# Side-chain swaps in a minibinder against a RES family NAD+ phosphorylase

The target is a RES family NAD+ phosphorylase from the Terrabacteria group.

Target sequence: MILFRVTQGRYPFMWETPAQPEGRWHAAGNGPVHYFATTIDGAWAELIRHEEITDPEDIAGLRAALWVIDVPDDQSLAEPVLAEAILTGGTAGYPVCQAEAKRLREAGSDGLIAPSAALAPTGAACYRVDGGLIVEPVVSRVVALFGPRPDLRAQLASVGGRPPRRVLDQVRRLSGRSVESTTRGTGLPS

Starting binder: MDRFEESFKEIFGYLAEQAIENGLTSYEVVMPTVSMNDPEDVRYLVTVIIKDGRIDIKMEEIEKKR

A model of the two together, with the target as the first chain:
């Protein structure tokens, strides 16, 4: 399957280390976990949400790389059994999400697929060229792969890109209560 | 077929969107492949050209890893 990641760093993947900070789908010390979006717009939303980029000047200067991730089709991906408010909510729901991810990992799943916590359901589009630019609505989801995954391949698709304008008003912002959310290199997509 | 080729239609659309939003009439990008355990350096040069309301995209392989 083809997945996407937007990064400000030089690499498409989280470095597989025990030092990976917590994310929605893993507790600290329970990594590595790789986070990808099923759409380009979803990958941009993940960066904007987790870096808490809200200032218009910071958004105007935001530049990042788009990576395409090649994930084998034979992955066992489970859907978390949680209320939507927990699946797409803020950091207060992380312990519940992390417990569900642990259950799925212990049951033998290679990862999970869930609604985007970063992008509103109407926020993503697919892009293609057919004479002009065609923009078609699509629902973005998140894939979290339980690691380690040294088998993954990535292709750089863009350097120094800007967030698509359609994404900027559709990002599900972290609430103003995110006091410890500034840890970089988290299991959250960046 | 290379799995990344499945993404090319969407990537070309995205690159065209980026060019339009930034007021560009041409846009070029180099697309290397990266692997943790098996480094490949297949590079594509992708050129987006916008002229008279039409979008033309060219892609060529420019370098391979041995």
């Amino acid at each position: 399957m083809i997945l996407f990641r937007v990064t400000q760093g030089r690499y498409p993947f989280m470095w597989e280390t025990p030092a990976q900070p917590e994310g929605r789908w893993h507790a600290a010390g329970n990594g590595p976990v790789h986070y990808f979006a099923t759409t380009i717009d979803g990958a941009w939303a993940e960066l904007i949400r987790h870096e808490e980029i809200t200032d218009p000047e910071d958004i105007a200067g935001l530049r990042a790389a788009l990576w395409v991730i090649d994930v084998p089709d034979d992955q066992s991906l489970a859907e978390p059994v949680l209320a939507e408010a927990i699946l797409t909510g803020g950091t207060a729901g992380y312990p519940v999400c992390q417990a569900e991810a642990k259950r799925l990992r212990e049951a033998g799943s290679d990862g999970l697929i869930a609604p985007s916590a970063a992008l509103a359901p109407t926020g993503a589009a697919c892009y293609r060229v057919d004479g002009g630019l065609i923009v078609e609505p699509v629902v973005s989801r998140v894939v979290a792969l339980f690691g380690p995954r040294p088998d993954l391949r990535a292709q750089l698709a863009s350097v120094g890109g800007r967030p698509p304008r359609r994404v900027l008003d559709q990002v599900r912002r972290l609430s103003g209560r995110s006091v410890e959310s500034t840890t970089r290199g988290t299991g959250l997509p960046s | 077929m290379d799995r990344f080729e499945e993404s090319f239609k969407e990537i070309f659309g995205y690159l065209a969107e980026q060019a339009i939003e930034n007021g560009l009439t041409s846009y070029e990008v180099v697309m290397p492949t990266v692997s943790m355990n098996d480094p490949e350096d297949v590079r594509y040069l992708v050129t987006v050209i916008i002229k008279d309301g039409r979008i033309d995209i060219k892609m060529e392989e420019i370098e391979k890893k041995r």

All structures here are modeled, and every statement about binding is a computed prediction rather than a measurement.

## 1. E10G, E17D, I55G

In the binder's helix, E10 rests against target I40, and E17 against target Y127 and L133. On strand 3, binder I55 contacts target V129, G132 and L133 and forms a backbone hydrogen bond with G131. Predicted binding is greatly reduced, and the starting design remains the parent. The model cannot place this variant reliably. The glycines may both remove packing and loosen the fold, but no swap is isolated.

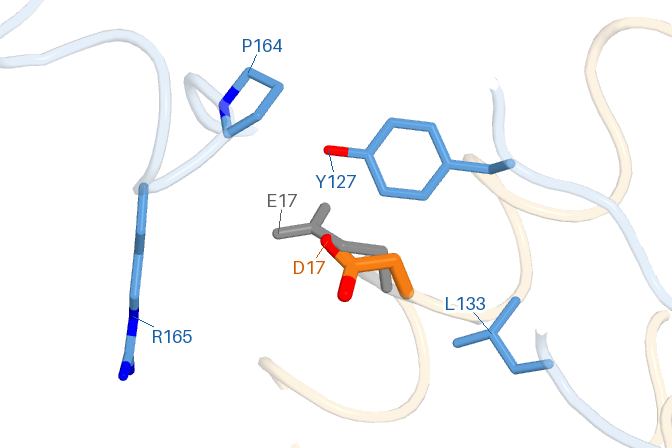
E17D beside target Y127, L133, P164 and R165, with the old side chain gray, the new one orange and target residues blue. Here and below, any dashes link polar atoms that lie close in one sampled model; a bond that most other predictions lack is treated as absent in the text.

## 2. R3F

Binder R3, early in the helix, touches target I2 and D70 and forms a salt bridge with D73. The variant scores below the parent. The new ring also reaches target V68, I69, A154 and Q155, but the salt bridge is gone, and binder F4 loses target V68, D70 and R153. The phenylalanine probably competes with its neighbor for the same surface.

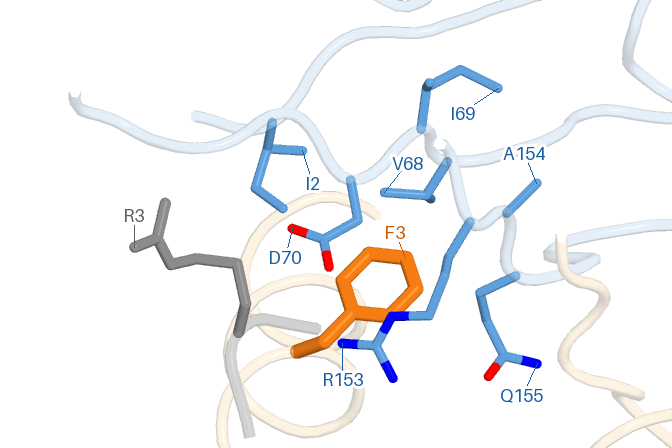
R3F with target I2, V68, I69, D70, A154 and Q155.

## 3. N37V

Binder loop residue N37 lies against target P150 and hydrogen-bonds to its backbone. The swap is predicted to be neutral and is not kept. Valine retains the contact without the hydrogen bond, suggesting that this bond contributes little.

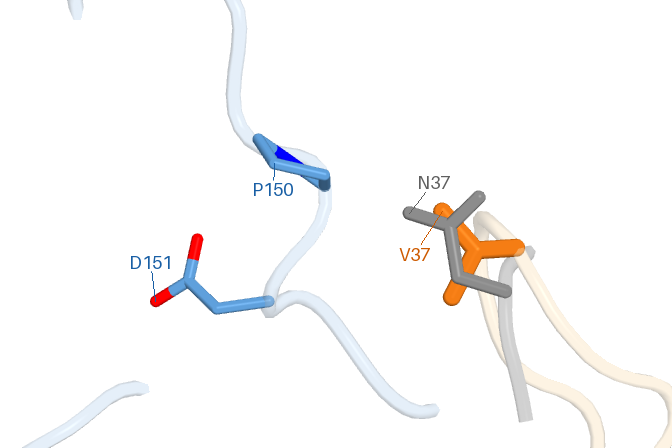
N37V near target P150 and D151.

## 4. S7V, P32M, I55R

Binder S7 touches target I2 from the helix, P32 on strand 1 pairs with the backbone of target L156, and I55 covers target V129, G132 and L133. This variant is far inferior by the score. V7 adds target V68, but M32 and R55 only graze the target, and both backbone pairings disappear. A long, charged arginine probably suits the nonpolar patch poorly, though the other swaps may share responsibility.

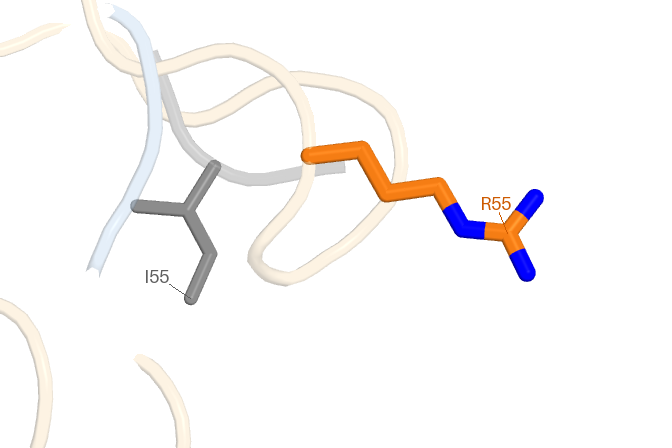
I55R, with the old binder overlaid on the new pose and no target residue near enough to draw.

## 5. R54E

Binder R54, on strand 3, only brushes target G131. Predicted binding is essentially unchanged, and the parent stays. Glutamate is just as peripheral, so charge appears to matter little here.

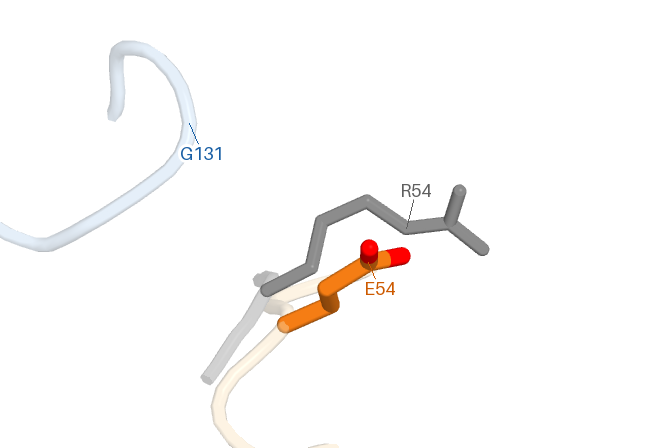
R54E next to target G131.

## 6. S7I, I20A, V29F

In the binder's helix, S7 meets target I2 and I20 meets target L133, while V29 on strand 1 skims target A157, S158 and V159. The combination is predicted to be strongly deleterious. I7 adds target V68 and F29 settles against A157, but A20 loses its contact, and binder F4 loses target V68, D70 and R153. Extra bulk at position 7 may displace F4, while alanine seems too short to reach L133.

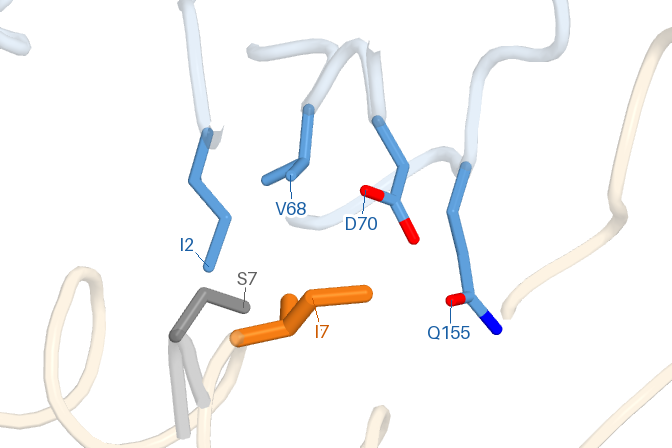
S7I among target I2, V68, D70 and Q155.

## 7. P32I

Binder P32 sits in strand 1, touching target L156 and sharing a backbone hydrogen bond with it. Predicted binding is improved, and the variant becomes the parent. I32 keeps both interactions, and binder M31 loses its contact with L156, so the contacts do not explain the gain. A β-branched residue plausibly supports the paired strand better than proline does.

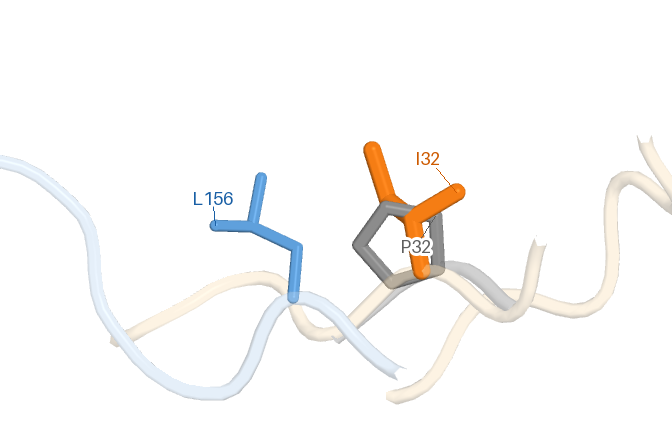
P32I alongside target L156.

## 8. E17V, M31G, N37D

Binder E17 lies on target Y127 and L133, M31 on strand 1 covers target Q155 and A157, and N37 bonds to the backbone of target P150. The variant scores below the P32I parent. V17 keeps its partners, D37 loses the hydrogen bond, and G31 merely grazes target L156. Since N37V shed that bond without a predicted cost, the missing methionine is a likelier cause, although the charge changes may contribute.

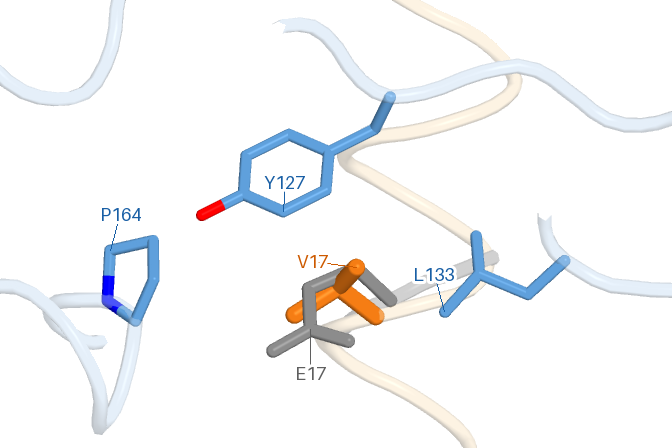
E17V with target Y127, L133 and P164.

## 9. Y14W, Y27N, V34I

Binder Y14, mid-helix, contacts target I40 and L66 and hydrogen-bonds to W44. On strand 1, binder Y27 bonds to target S158, while V34 touches target F13, W67 and A154 and pairs with the A154 backbone. Predicted binding is sharply reduced. No dependable pose emerges, so new contacts cannot be assigned. Tryptophan lacks the tyrosine hydroxyl and may be too large, but either strand swap could also matter.

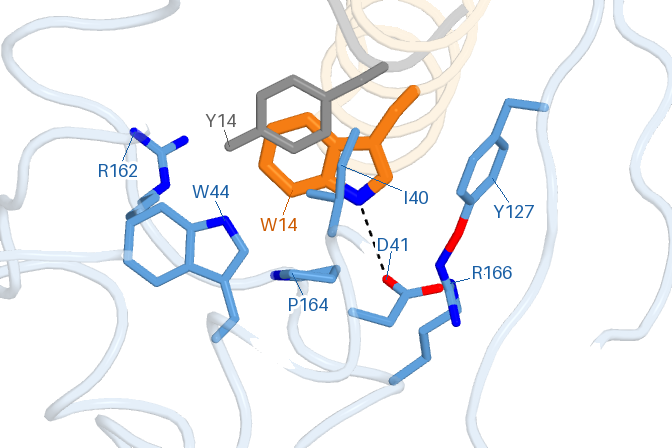
Y14W near target I40, W44, Y127, R162 and P164.

## 10. D2M, L15I, S35F

In the binder's helix, D2 has no lasting target partner and L15 lightly touches target A157 and S158. Binder S35, on strand 1, meets target R153. The variant scores far below the parent. M2 and I15 stay clear of the target, F35 keeps R153, and binder M31 loses target Q155. These modest changes do not account for so large a drop.

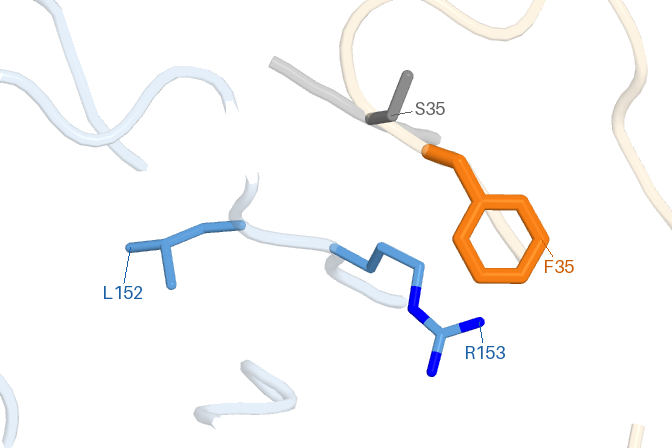
S35F beside target L152 and R153.

## 11. F4M, E21K, Y44D

Binder F4 nestles among target V68, D70, R153, A154 and Q155. Binder E21, late in the helix, touches and hydrogen-bonds to target R165, and Y44 on strand 2 grazes target Q155. Together the swaps are predicted to be highly deleterious. The model finds no trustworthy arrangement. Loss of the aromatic ring at position 4, repulsion between K21 and target R165, and a destabilized strand 2 are all possible causes.

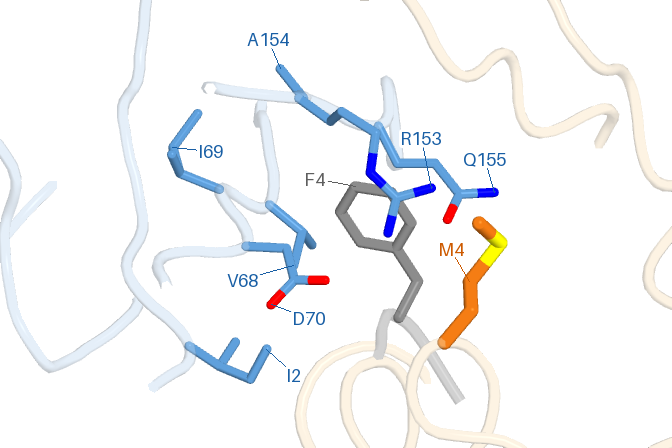
F4M with target V68, D70, R153, A154 and Q155.

## 12. E10Q

Binder E10 rests against target I40 and the target's own F4. By the score, this variant is far inferior to the parent. Q10 keeps target F4 but loses I40, and binder Y14 gains a hydrogen bond to the backbone of target R162. Because the two side chains are nearly the same size, the negative charge probably matters, although no salt bridge is seen to explain it.

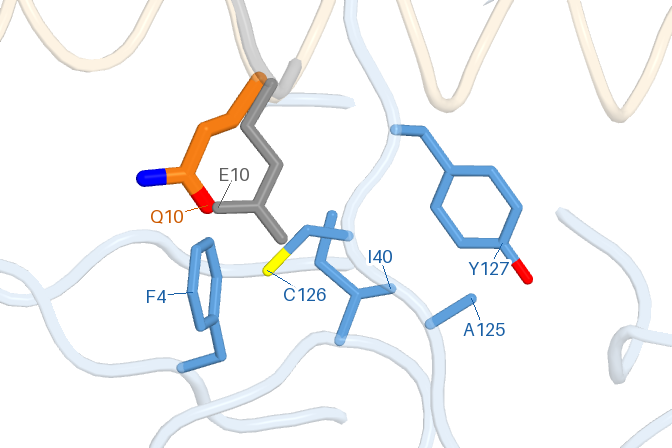
E10Q near target F4, I40, C126 and Y127.

## 13. F12I, Q18R, I20L

Along the binder's helix, F12 brushes target V129, Q18 bonds to the backbone of target R162, and I20 contacts target L133. Predicted binding is much reduced. I12 engages V129, but R18 trades the hydrogen bond for contact with target P164, L20 scarcely reaches L133, and binder E10 loses target I40. An added positive charge near the target's arginines may be unfavorable, though its effect is not isolated.

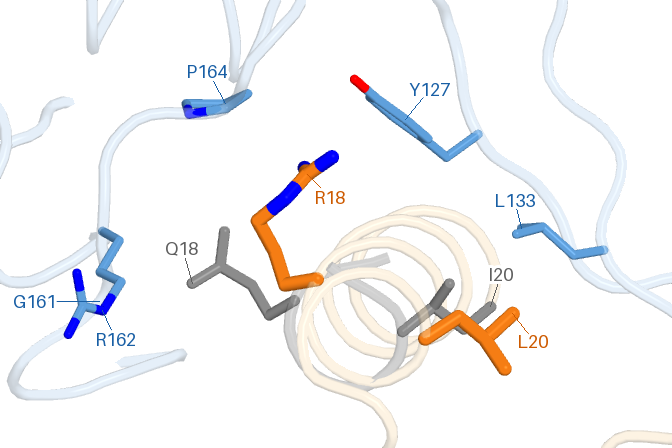
Q18R and I20L with target Y127, L133, R162 and P164.

## 14. M36E, N37K, E60K

Binder loop residues M36 and N37 both touch target P150, with N37 also bonding to its backbone. Binder E60, on strand 3, has no stable target contact. The set is predicted to be neutral, and the parent is retained. E36 moves to target W15, while neither lysine engages the target. The P150 contacts therefore appear dispensable.

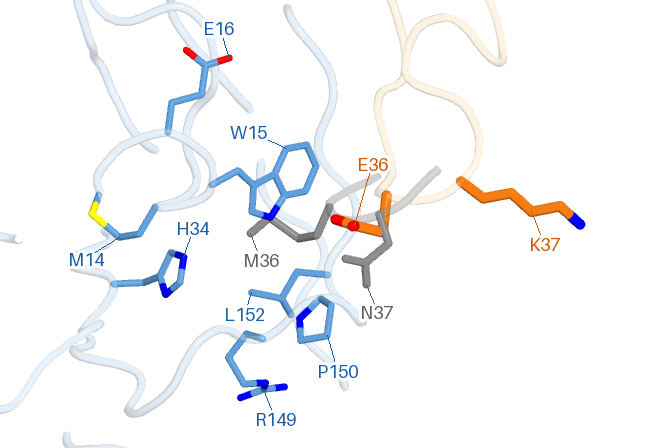
M36E and N37K near target W15, E16, R149, P150 and L152.

## 15. F8I, E17K, E21D

In the binder's helix, F8 skims target Q155, E17 lies on target Y127 and L133, and E21 hydrogen-bonds to target R165. The variant scores far below the parent. K17 keeps its partners, but I8 and D21 lose touch with the target, and binder F4 loses target V68 and D70. Aspartate may be too short to reach R165, and lysine may be unwelcome near that arginine.

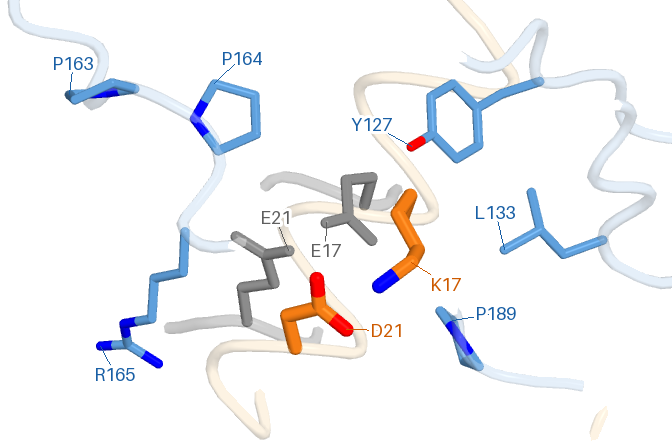
E17K and E21D with target Y127, L133, P164 and R165.

## 16. F4H, E10A, Y14V

Binder F4 occupies the surface around target V68 and A154, E10 meets target F4 and I40, and Y14 contacts target I40 and L66 while bonding to W44. These helix swaps are predicted to be severely deleterious. H4 only grazes target R153 and Q155, A10 keeps only target F4, and V14 keeps only I40. Binder R3 also loses its salt bridge to target D73. Smaller or more polar side chains probably leave this face of the helix poorly anchored.

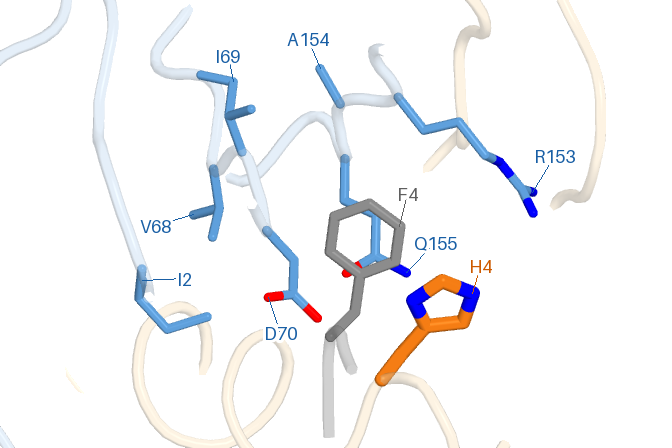
F4H among target V68, D70, R153, A154 and Q155.

## 17. K9D, M36G, I55V

Binder K9, in the helix, lightly touches target Y127, R128 and V129. Binder M36 rests on target P150, and I55 covers target V129, G132 and L133 while pairing with G131. Predicted binding is improved, and this variant replaces the parent. D9 remains peripheral, G36 gains a backbone hydrogen bond to target L152, and V55 keeps its partners except L133. Glycine may let the loop extend the strand pairing, and aspartate may suit nearby target R128, but the credit cannot be divided.

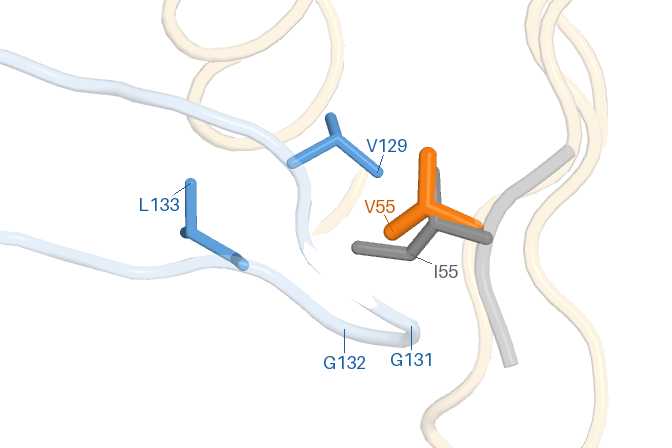
I55V beside target V129, G131, G132 and L133.

## What the predictions favor

The best design carries K9D, P32I, M36G and I55V. It scores far above the start, and its interface is modeled with confidence.

Final binder: MDRFEESFDEIFGYLAEQAIENGLTSYEVVMITVSGNDPEDVRYLVTVIIKDGRVDIKMEEIEKKR

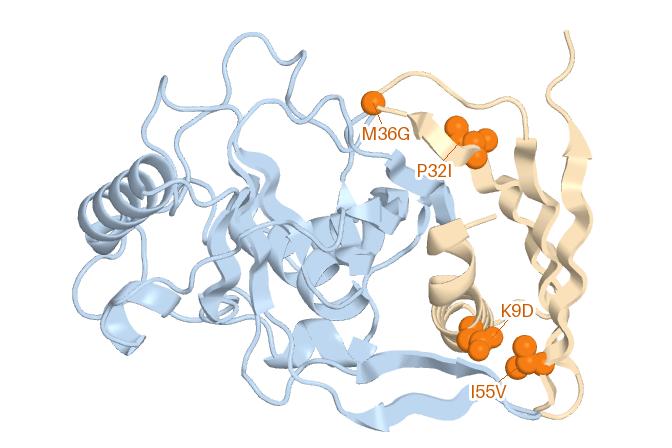
The final complex, with the target pale blue, the binder pale orange and side chains that differ from the start as orange spheres.

The predictions favor a binder strand that pairs with the target backbone, through I32 to target L156, V34 to target A154 and G36 to target L152. A β-branched residue suits position 32, and glycine may help at 36. Binder M31 covers target Q155 to A157. On strand 3, a branched nonpolar residue at 55 fits against target V129 while its backbone bonds to G131.

Along the binder's helix, the models favor aromatic F4 near target V68, nonpolar I11 against target V68 and A157, and Y14 against target I40 and L66 with a hydrogen bond to W44. They also favor R3 for target D70 and D73, glutamate at 10 beside target I40, and Q18 and E21 for target R162 and R165. Of these, only positions 3 and 10 are tested alone.

The clearest swaps to avoid are R3F and E10Q. Combined variants also argue, less directly, against bulk at binder position 7, positive charge at 17, 18 or 21, and glycine or arginine at 55. Binder positions 37, 54 and 60 appear comparatively tolerant.